Minibinder design against an Npun R1517 domain-containing protein

Target, a cyanobacterial (Cyanophyceae) protein or possibly one domain of it: MSSKPLARQLENSDVGVYECEIHLKFRLVEEKSLLSDPEQILQVLLEALCEGQDEFLEYLQTNVKAYEISEFKASPQMRRQLMRLRNSNET

Starting 92-residue binder: MDEEDIIEFTVKLKISNLGENTYLVILTFELRDPGNGAVYKVTYEFRLIINEDGTVTVKLIRSSDPRLSSEEARLAAEVARVLVRLVLEELR

Predicted starting complex, target first:
């Protein structure tokens, strides 16, 4: 019952379903054998997102796509806030 | 440029409003190794509540990989907390 009303609420620009995709590229520096396990790589990436830096990852690129069933767009402010989650800078 | 050292990381977020400042959050992480094309994917489902004082409570409902540590789940919850607030603020 509740799943169908949520879809209709999204078309009316009310708070409903939102989707966001963040695409990041990193260069793995040093200690490649330390990060051979995907689970360990994920943990390092999550820590970098939370703290904004990591010595094993060199940030290369960020691309943000944001979708909402109505009119959501990725603003420069949203992109800056998302970049605070990863290493210290983009450039 | 040496692509075998490059890790492609994708964060996908889906937020559903459940009412009463409560949200269902589906957070997916994808790691892609461009050297061999292997993809590792983990999905977390959280319940997120925005409290009256502005704090955010995040409770893990389930994850797609039961081997994940509690520390990884805590970090994923922090990512969810930040991303949901950013998305909701952009919509206001």
């Amino acid at each position: 019952m509740s799943s169908k009303p949520l879809a209709r609420q999204l078309e009316n620009s009310d708070v409903g379903v939102y989707e966001c995709e963040i695409h990041l590229k990193f260069r793995l520096v040093e200690e490649k054998s330390l990060l051979s396990d995907p689970e360990q790589i994920l943990q390092v990436l999550l820590e970098a997102l939370c703290e904004g830096q990591d010595e094993f990852l060199e940030y290369l690129q960020t691309n943000v796509k944001a979708y909402e069933i109505s009119e959501f767009k990725a603003s420069p402010q949203m992109r800056r806030q998302l970049m605070r989650l990863r290493n210290s800078n983009e450039t | 440029m040496d692509e075998e050292d490059i890790i492609e990381f994708t964060v996908k977020l889906k937020i559903s409003n459940l009412g009463e400042n409560t949200y269902l959050v589906i957070l997916t992480f994808e790691l892609r190794d461009p050297g061999n094309g292997a993809v590792y994917k983990v999905t977390y489902e959280f319940r997120l509540i925005i409290n009256e004082d502005g704090t955010v409570t995040v409770k893990l409902i389930r994850s797609s990989d039961p081997r994940l540590s509690s520390e990884e789940a805590r970090l994923a919850a922090e990512v969810a907390r930040v991303l949901v607030r950013l998305v909701l603020e952009e919509l206001r």

The binder's first strand pairs through backbone hydrogen bonds with target G16 to L28. Its sheet and helix cover a target helix bearing the hydrophobic L42, L45, L46 and L49. All structures and binding effects here come from prediction, not laboratory measurement.

Each variant is compared with the template, the best design so far. Residues belong to the binder unless labelled as the target's.

Variant 1. N17E/E71R/V79S is predicted to strengthen binding and becomes the template. Residue 17, on the first strand, trades target V15 and G16 for M78, while the polar S79 in the helix gives up valine's packing against target L49. R71 has no steady partner. The binder shifts, and D2 and E3 reach target E30, a longer strand pairing that may explain the gain.

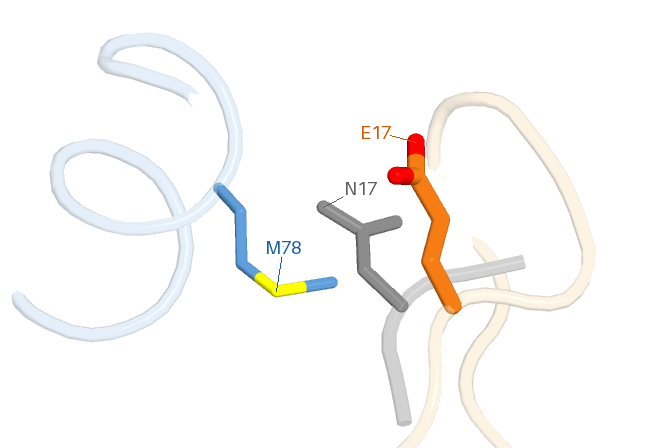
N17E near target M78, with old side chains gray, new ones orange and target residues blue. In every panel, a dashed line is a polar contact in that particular model; the text goes by what most predictions agree on, which may be fewer bonds.

Variant 2. D5P/G54E/E90S is computed to be unfavorable. Proline lacks an amide hydrogen, which probably explains why residue 5 loses its backbone bond to target L28. The neighboring contacts of D2 and E3 go too. S90 leaves target V64, and E54 finds no partner.

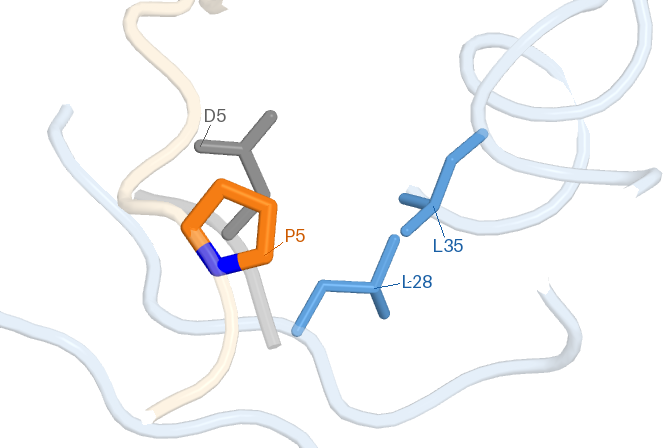
D5P beside target L28 and L35.

Variant 3. D2E/E4D/R81K leaves predicted binding about the same and is not kept. All three mutations conserve charge. D4 retains the salt bridge to target R27, E2 still lies against target E30 although near the like-charged E31, and residue 81 had little contact to lose.

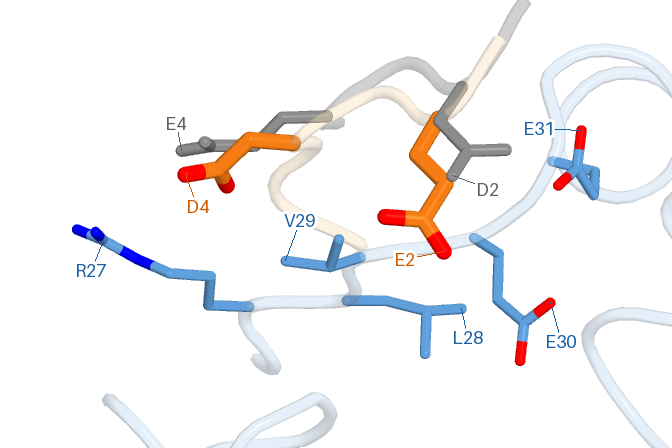
E4D and D2E along target R27 to E31.

Variant 4. E8F/F9L/E17Y/V42A is predicted to weaken binding. L9 keeps target L24 and L45 but loses F26 and L42, and the small A42 also withdraws from target L42. F8 still rests on target K25, and Y17 adds target V15. Thinner packing and the lost D2 and E3 contacts may both contribute.

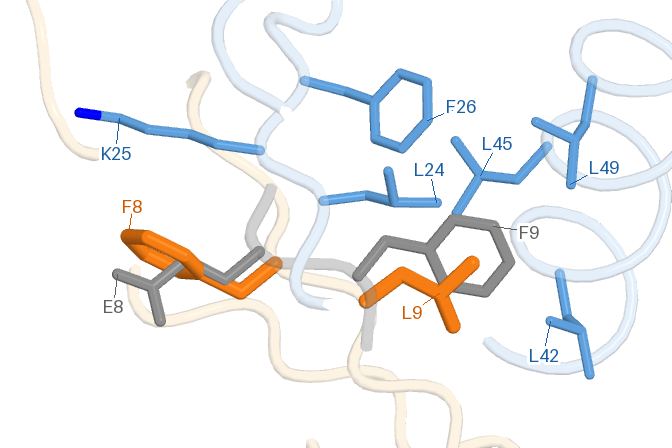
F9L and E8F with target L24, K25, F26, L42 and L45.

Variant 5. L13K/L31M/I50S/R92Y is predicted to destabilize the complex severely. No reliable binding geometry emerges, so only the old contacts offer clues. K13 puts a charge where leucine meets target C20, and S50 removes a hydrophobic partner of target L85. M31 alters the packing on target P38, I41 and L42, while Y92 replaces an arginine close to target R86.

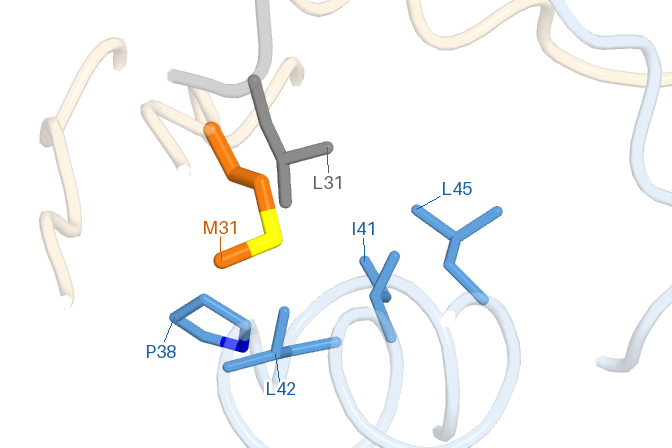
L31M facing target P38, I41, L42 and L45.

Variant 6. F9M/L13M/I15E/L75V is computed to be highly unfavorable, and the binder cannot be placed with confidence. Four hydrophobic contacts change together, including those of F9 with target L24 and F26, L13 with target C20, and L75 with target L46. Introducing a charge where I15 lies against target Y18 is plausibly costly, but is not tested alone.

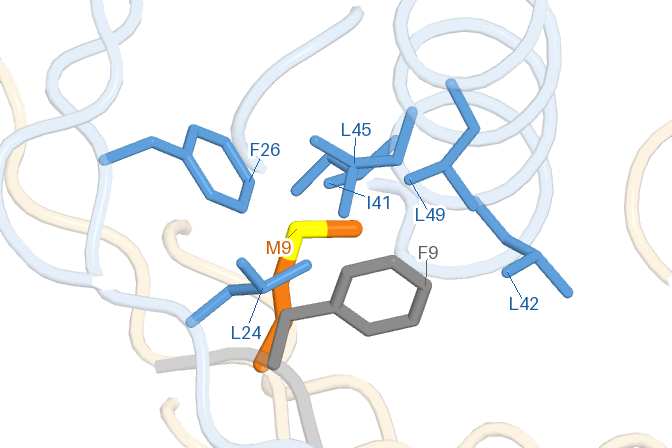
F9M among target L24, F26, L42 and L45.

Variant 7. E4D/K12T/E78H is predicted to diminish binding. D4 loses the salt bridge to target R27, and D2 and E3 disengage. T12 moves from target E21 to E19, while H78 stays on target C50. E4D kept its bridge in variant 3, so the shorter acid alone does not explain this result.

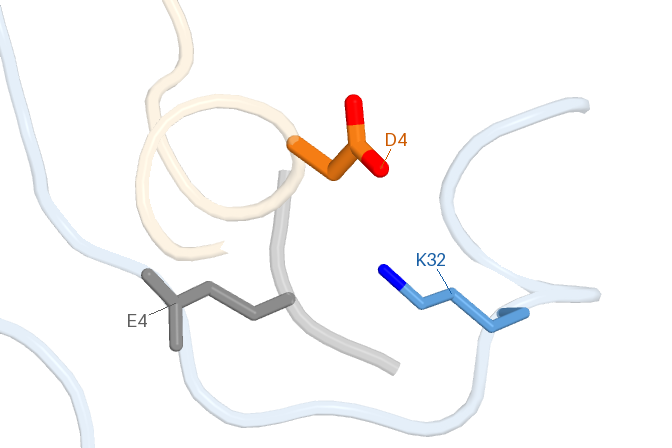
E4D near target K32.

Variant 8. With F29L/L31Q/L83V, predicted binding weakens sharply and the docking becomes uncertain. The original residues cover the target helix: F29 on its L42 and L46, L31 on its P38, I41 and L42, and L83 on its L49. Two smaller side chains and a polar one probably leave this greasy surface poorly matched.

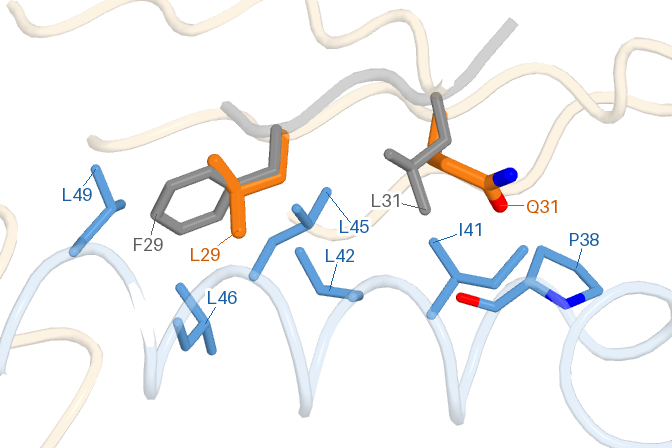
F29L and L31Q opposite target P38, I41, L42 and L46.

Variant 9. F9L/F29L/S79N/L83F is computed to be unfavorable. L29 keeps both of its target leucines, N79 hydrogen-bonds to the backbone of target L46, and the larger F83 adds target I22. However, L9 again loses target F26 and L42, and D2 and E3 let go, which may outweigh those gains.

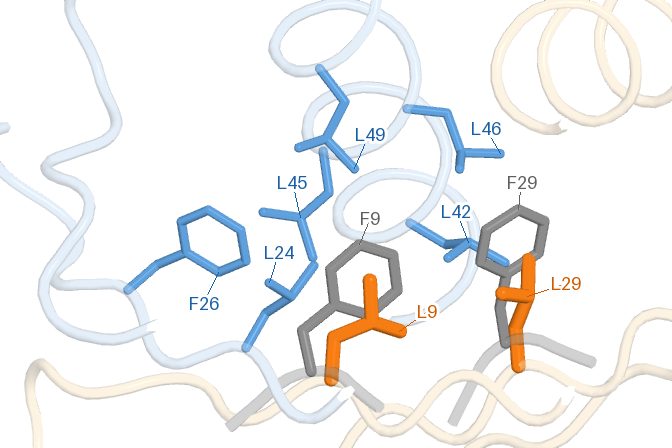
F9L and F29L against target L24, F26, L42 and L46.

Variant 10. D2N/L13R/S16W is predicted to diminish binding greatly, leaving no dependable model of the complex. R13 again brings a charge to the contact with target C20. Bulky W16 replaces a serine bonded to the backbone of target G16, and N2 removes a charge beside target E30. Every severe loss involving residue 13 also involves other mutations, so its role remains an inference.

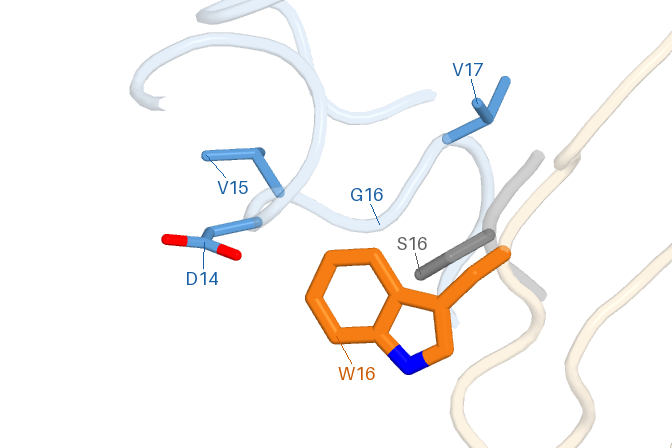
S16W beside target D14 to V17.

Variant 11. V39S/R85K/L88F is predicted to stabilize the complex and becomes the template. In the binder's helix, F88 retains target L82 and R86, adds target Y18, and makes a backbone hydrogen bond with target R86. K85 moves from target N89 to L85 and R86, while residue 39 stays out of contact. An aromatic ring plausibly fills this patch better, though it does not act alone.

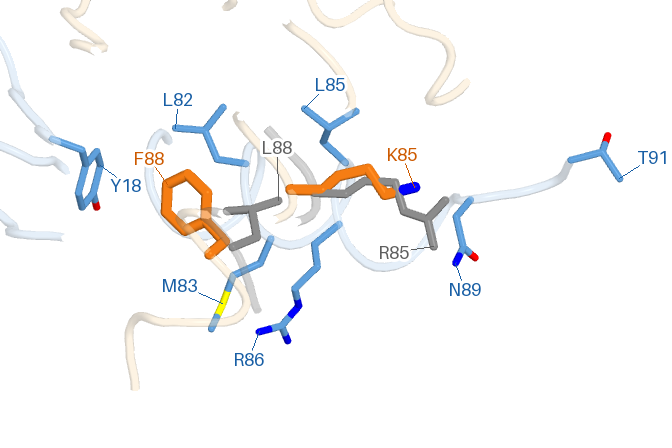
L88F and R85K with target Y18, L82, L85 and R86.

Variant 12. E8M/F9E/E72Q/L83G is computed to be strongly unfavorable, with no trustworthy placement. E9 would bury a charge among target F26, I41, L42 and L45, a likely penalty. M8 cannot form the salt bridge to target K25, and G83 has no side chain to cover target L49. Residue 72 had only grazed target Q43.

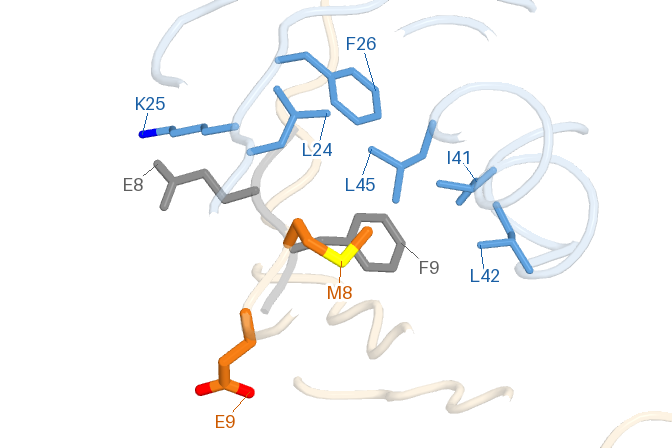
F9E and E8M with target K25, F26, I41, L42 and L45.

Variant 13. For E3D/L13Y/I15L/Y44D, the prediction is much weaker binding and an unresolved arrangement. Residues 3, 13 and 15 pair with the backbone of target E30, C20 and Y18, and new side-chain shapes may disturb that pairing. D44 also places a charge near target L42 and L46.

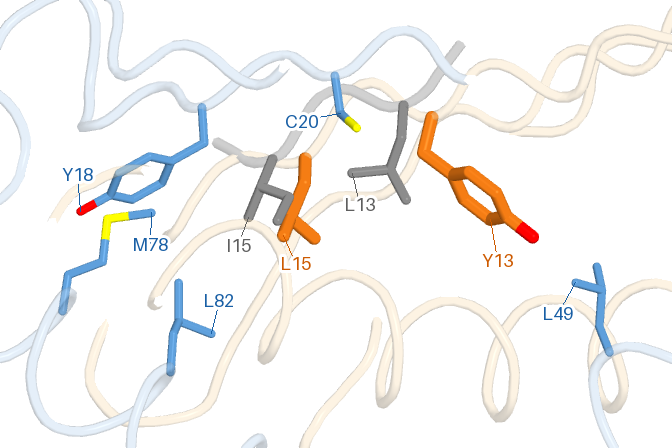
I15L and L13Y near target Y18 and C20.

Variant 14. E8S/E17L/N21D/F88T is predicted to destabilize the complex greatly, and its geometry is uncertain. T88 removes the ring lying against target Y18 and L82, and S8 cannot form the salt bridge to target K25. D21 alters a hydrogen-bond partner of target Q81, whereas residue 17 had only marginal contacts. The lost ring and bridge are plausible causes.

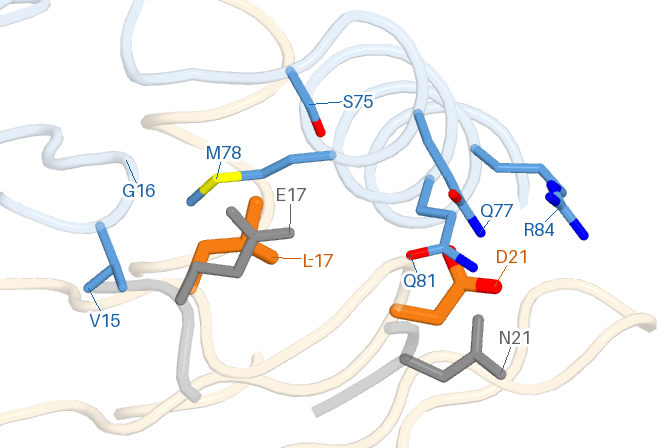
E17L and N21D near target S75, M78 and Q81.

Variant 15. E20R/Y23I/Y44S is predicted to weaken binding. The binder shifts, and none of the new side chains holds a steady contact. Y23 had packed against target M78 and L82 and hydrogen-bonded to target Q81, so its replacement may matter most. Residues 20 and 44 were already peripheral.

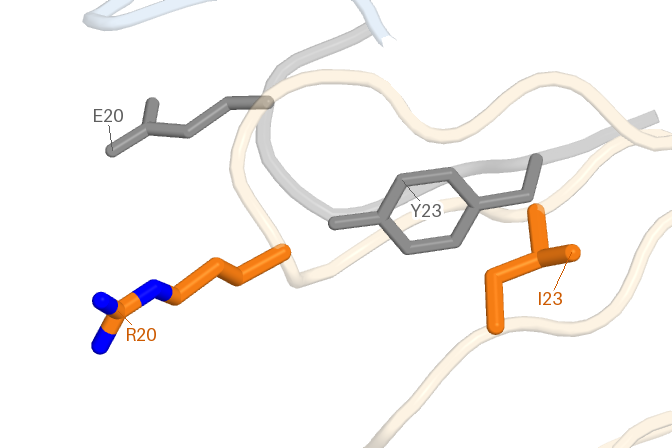
Y23I and E20R, with no target residue close enough to draw.

Variant 16. M1S/D5A/F9L/S16I is predicted to boost binding and becomes the template. As the binder shifts, I16 gains a hydrophobic contact with target L82, and L13 packs against target C20 and I22. A5 keeps its backbone bond to target L28, and S1 remains marginal. L9 now reaches target L24, F26, L42 and L45, a fuller fit than in variants 4 and 9, suggesting that its value depends on its surroundings.

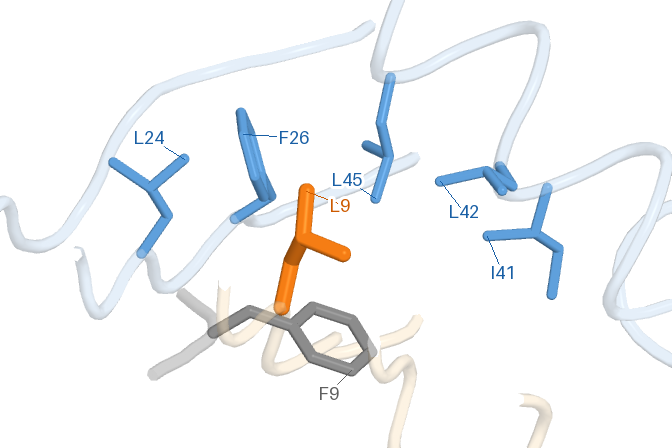
F9L among target L24, F26, I41, L42 and L45.

Variant 17. A5D/V11S/L75A is computed to be very unfavorable. A75 largely loses leucine's packing on target Q43, L46 and E47. D5 and S11 keep their backbone bonds, but D5 leaves target L35, and D2 and E3 lose their hold on target E30. Earlier templates carried D5, so the smaller side chains at 11 and 75 seem likelier causes.

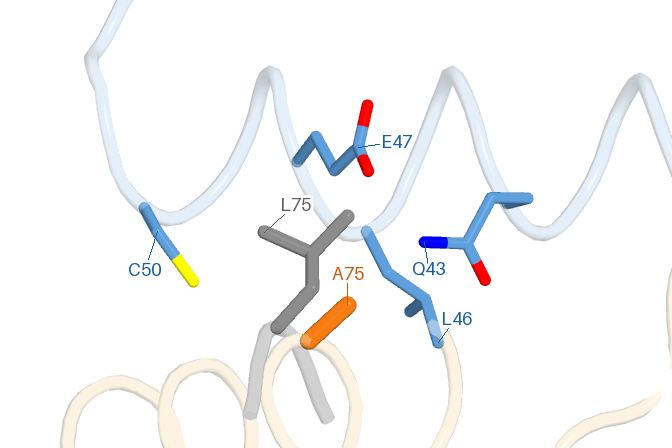
L75A opposite target Q43, L46, E47 and C50.

Variant 18. L9F/K14L/E72R is predicted to diminish binding. F9 exchanges target L24 packing for I41, and L14 loses the contact with target M78. R72 hydrogen-bonds to target Q43 and the backbone of target E39, while L75 leaves target Q43. With gains and losses mixed, the contacts do not clearly explain the result.

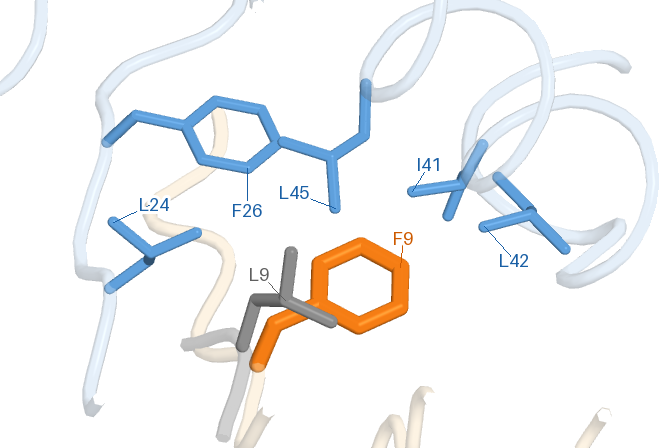
L9F among target L24, F26, I41, L42 and L45.

Variant 19. I7L/F29M/E72D is computed to be roughly neutral and is not kept. L7 adds packing on target F26 and L28, M29 still covers target L42 and L46, and D72 hydrogen-bonds to target Q43. L9 loses target F26 and L13 loses target I22, possibly offsetting the gains.

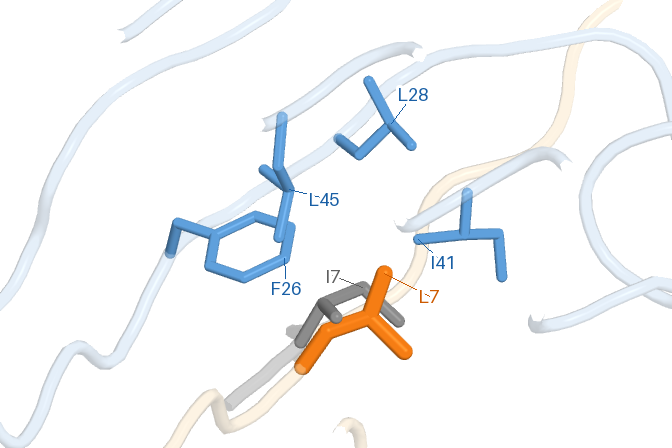
I7L beside target F26, L28, I41 and L45.

Variant 16 is the best overall, carrying the mutations of variants 1 and 11 as well. It has a confidently modelled interface and is predicted to bind far better than the start.

Final sequence: SDEEAIIELTVKLKIIELGENTYLVILTFELRDPGNGASYKVTYEFRLIINEDGTVTVKLIRSSDPRLSSREARLAAESARVLVKLVFEELR

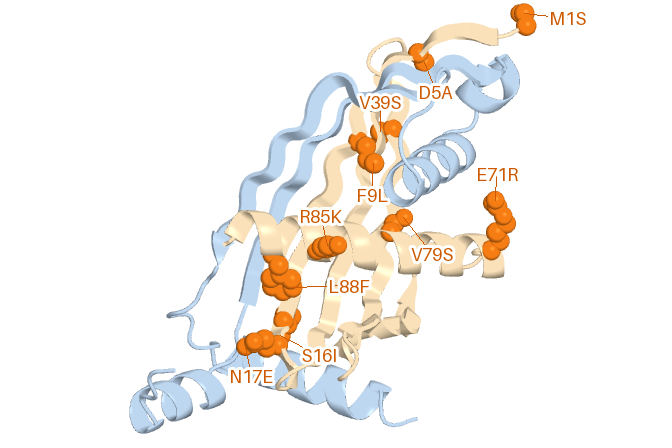
The final complex, with the target pale blue, the binder pale orange and side chains that differ from the start as orange spheres.

The predictions favor a long strand pairing, from E3 on target E30 to E17 on target G16. Along it, they favor hydrophobic side chains at 7, 9, 11, 13 and 15, particularly leucine at 13. Position 9 takes leucine or phenylalanine depending on context.

Against the target helix, the predictions favor substantial nonpolar side chains at 29, 31, 75 and 83, with methionine apparently tolerated at 29. F88 against target Y18 and I16 against target L82 each arrive in variants predicted to bind better. At the edge, R67 and R71 form salt bridges with target E39 and E47.

The predictions disfavor proline in the paired strand, charged or polar residues in the hydrophobic contacts, and trimming large packing residues to very small ones. Because mutations are always tested together, these preferences are inferences from patterns across variants.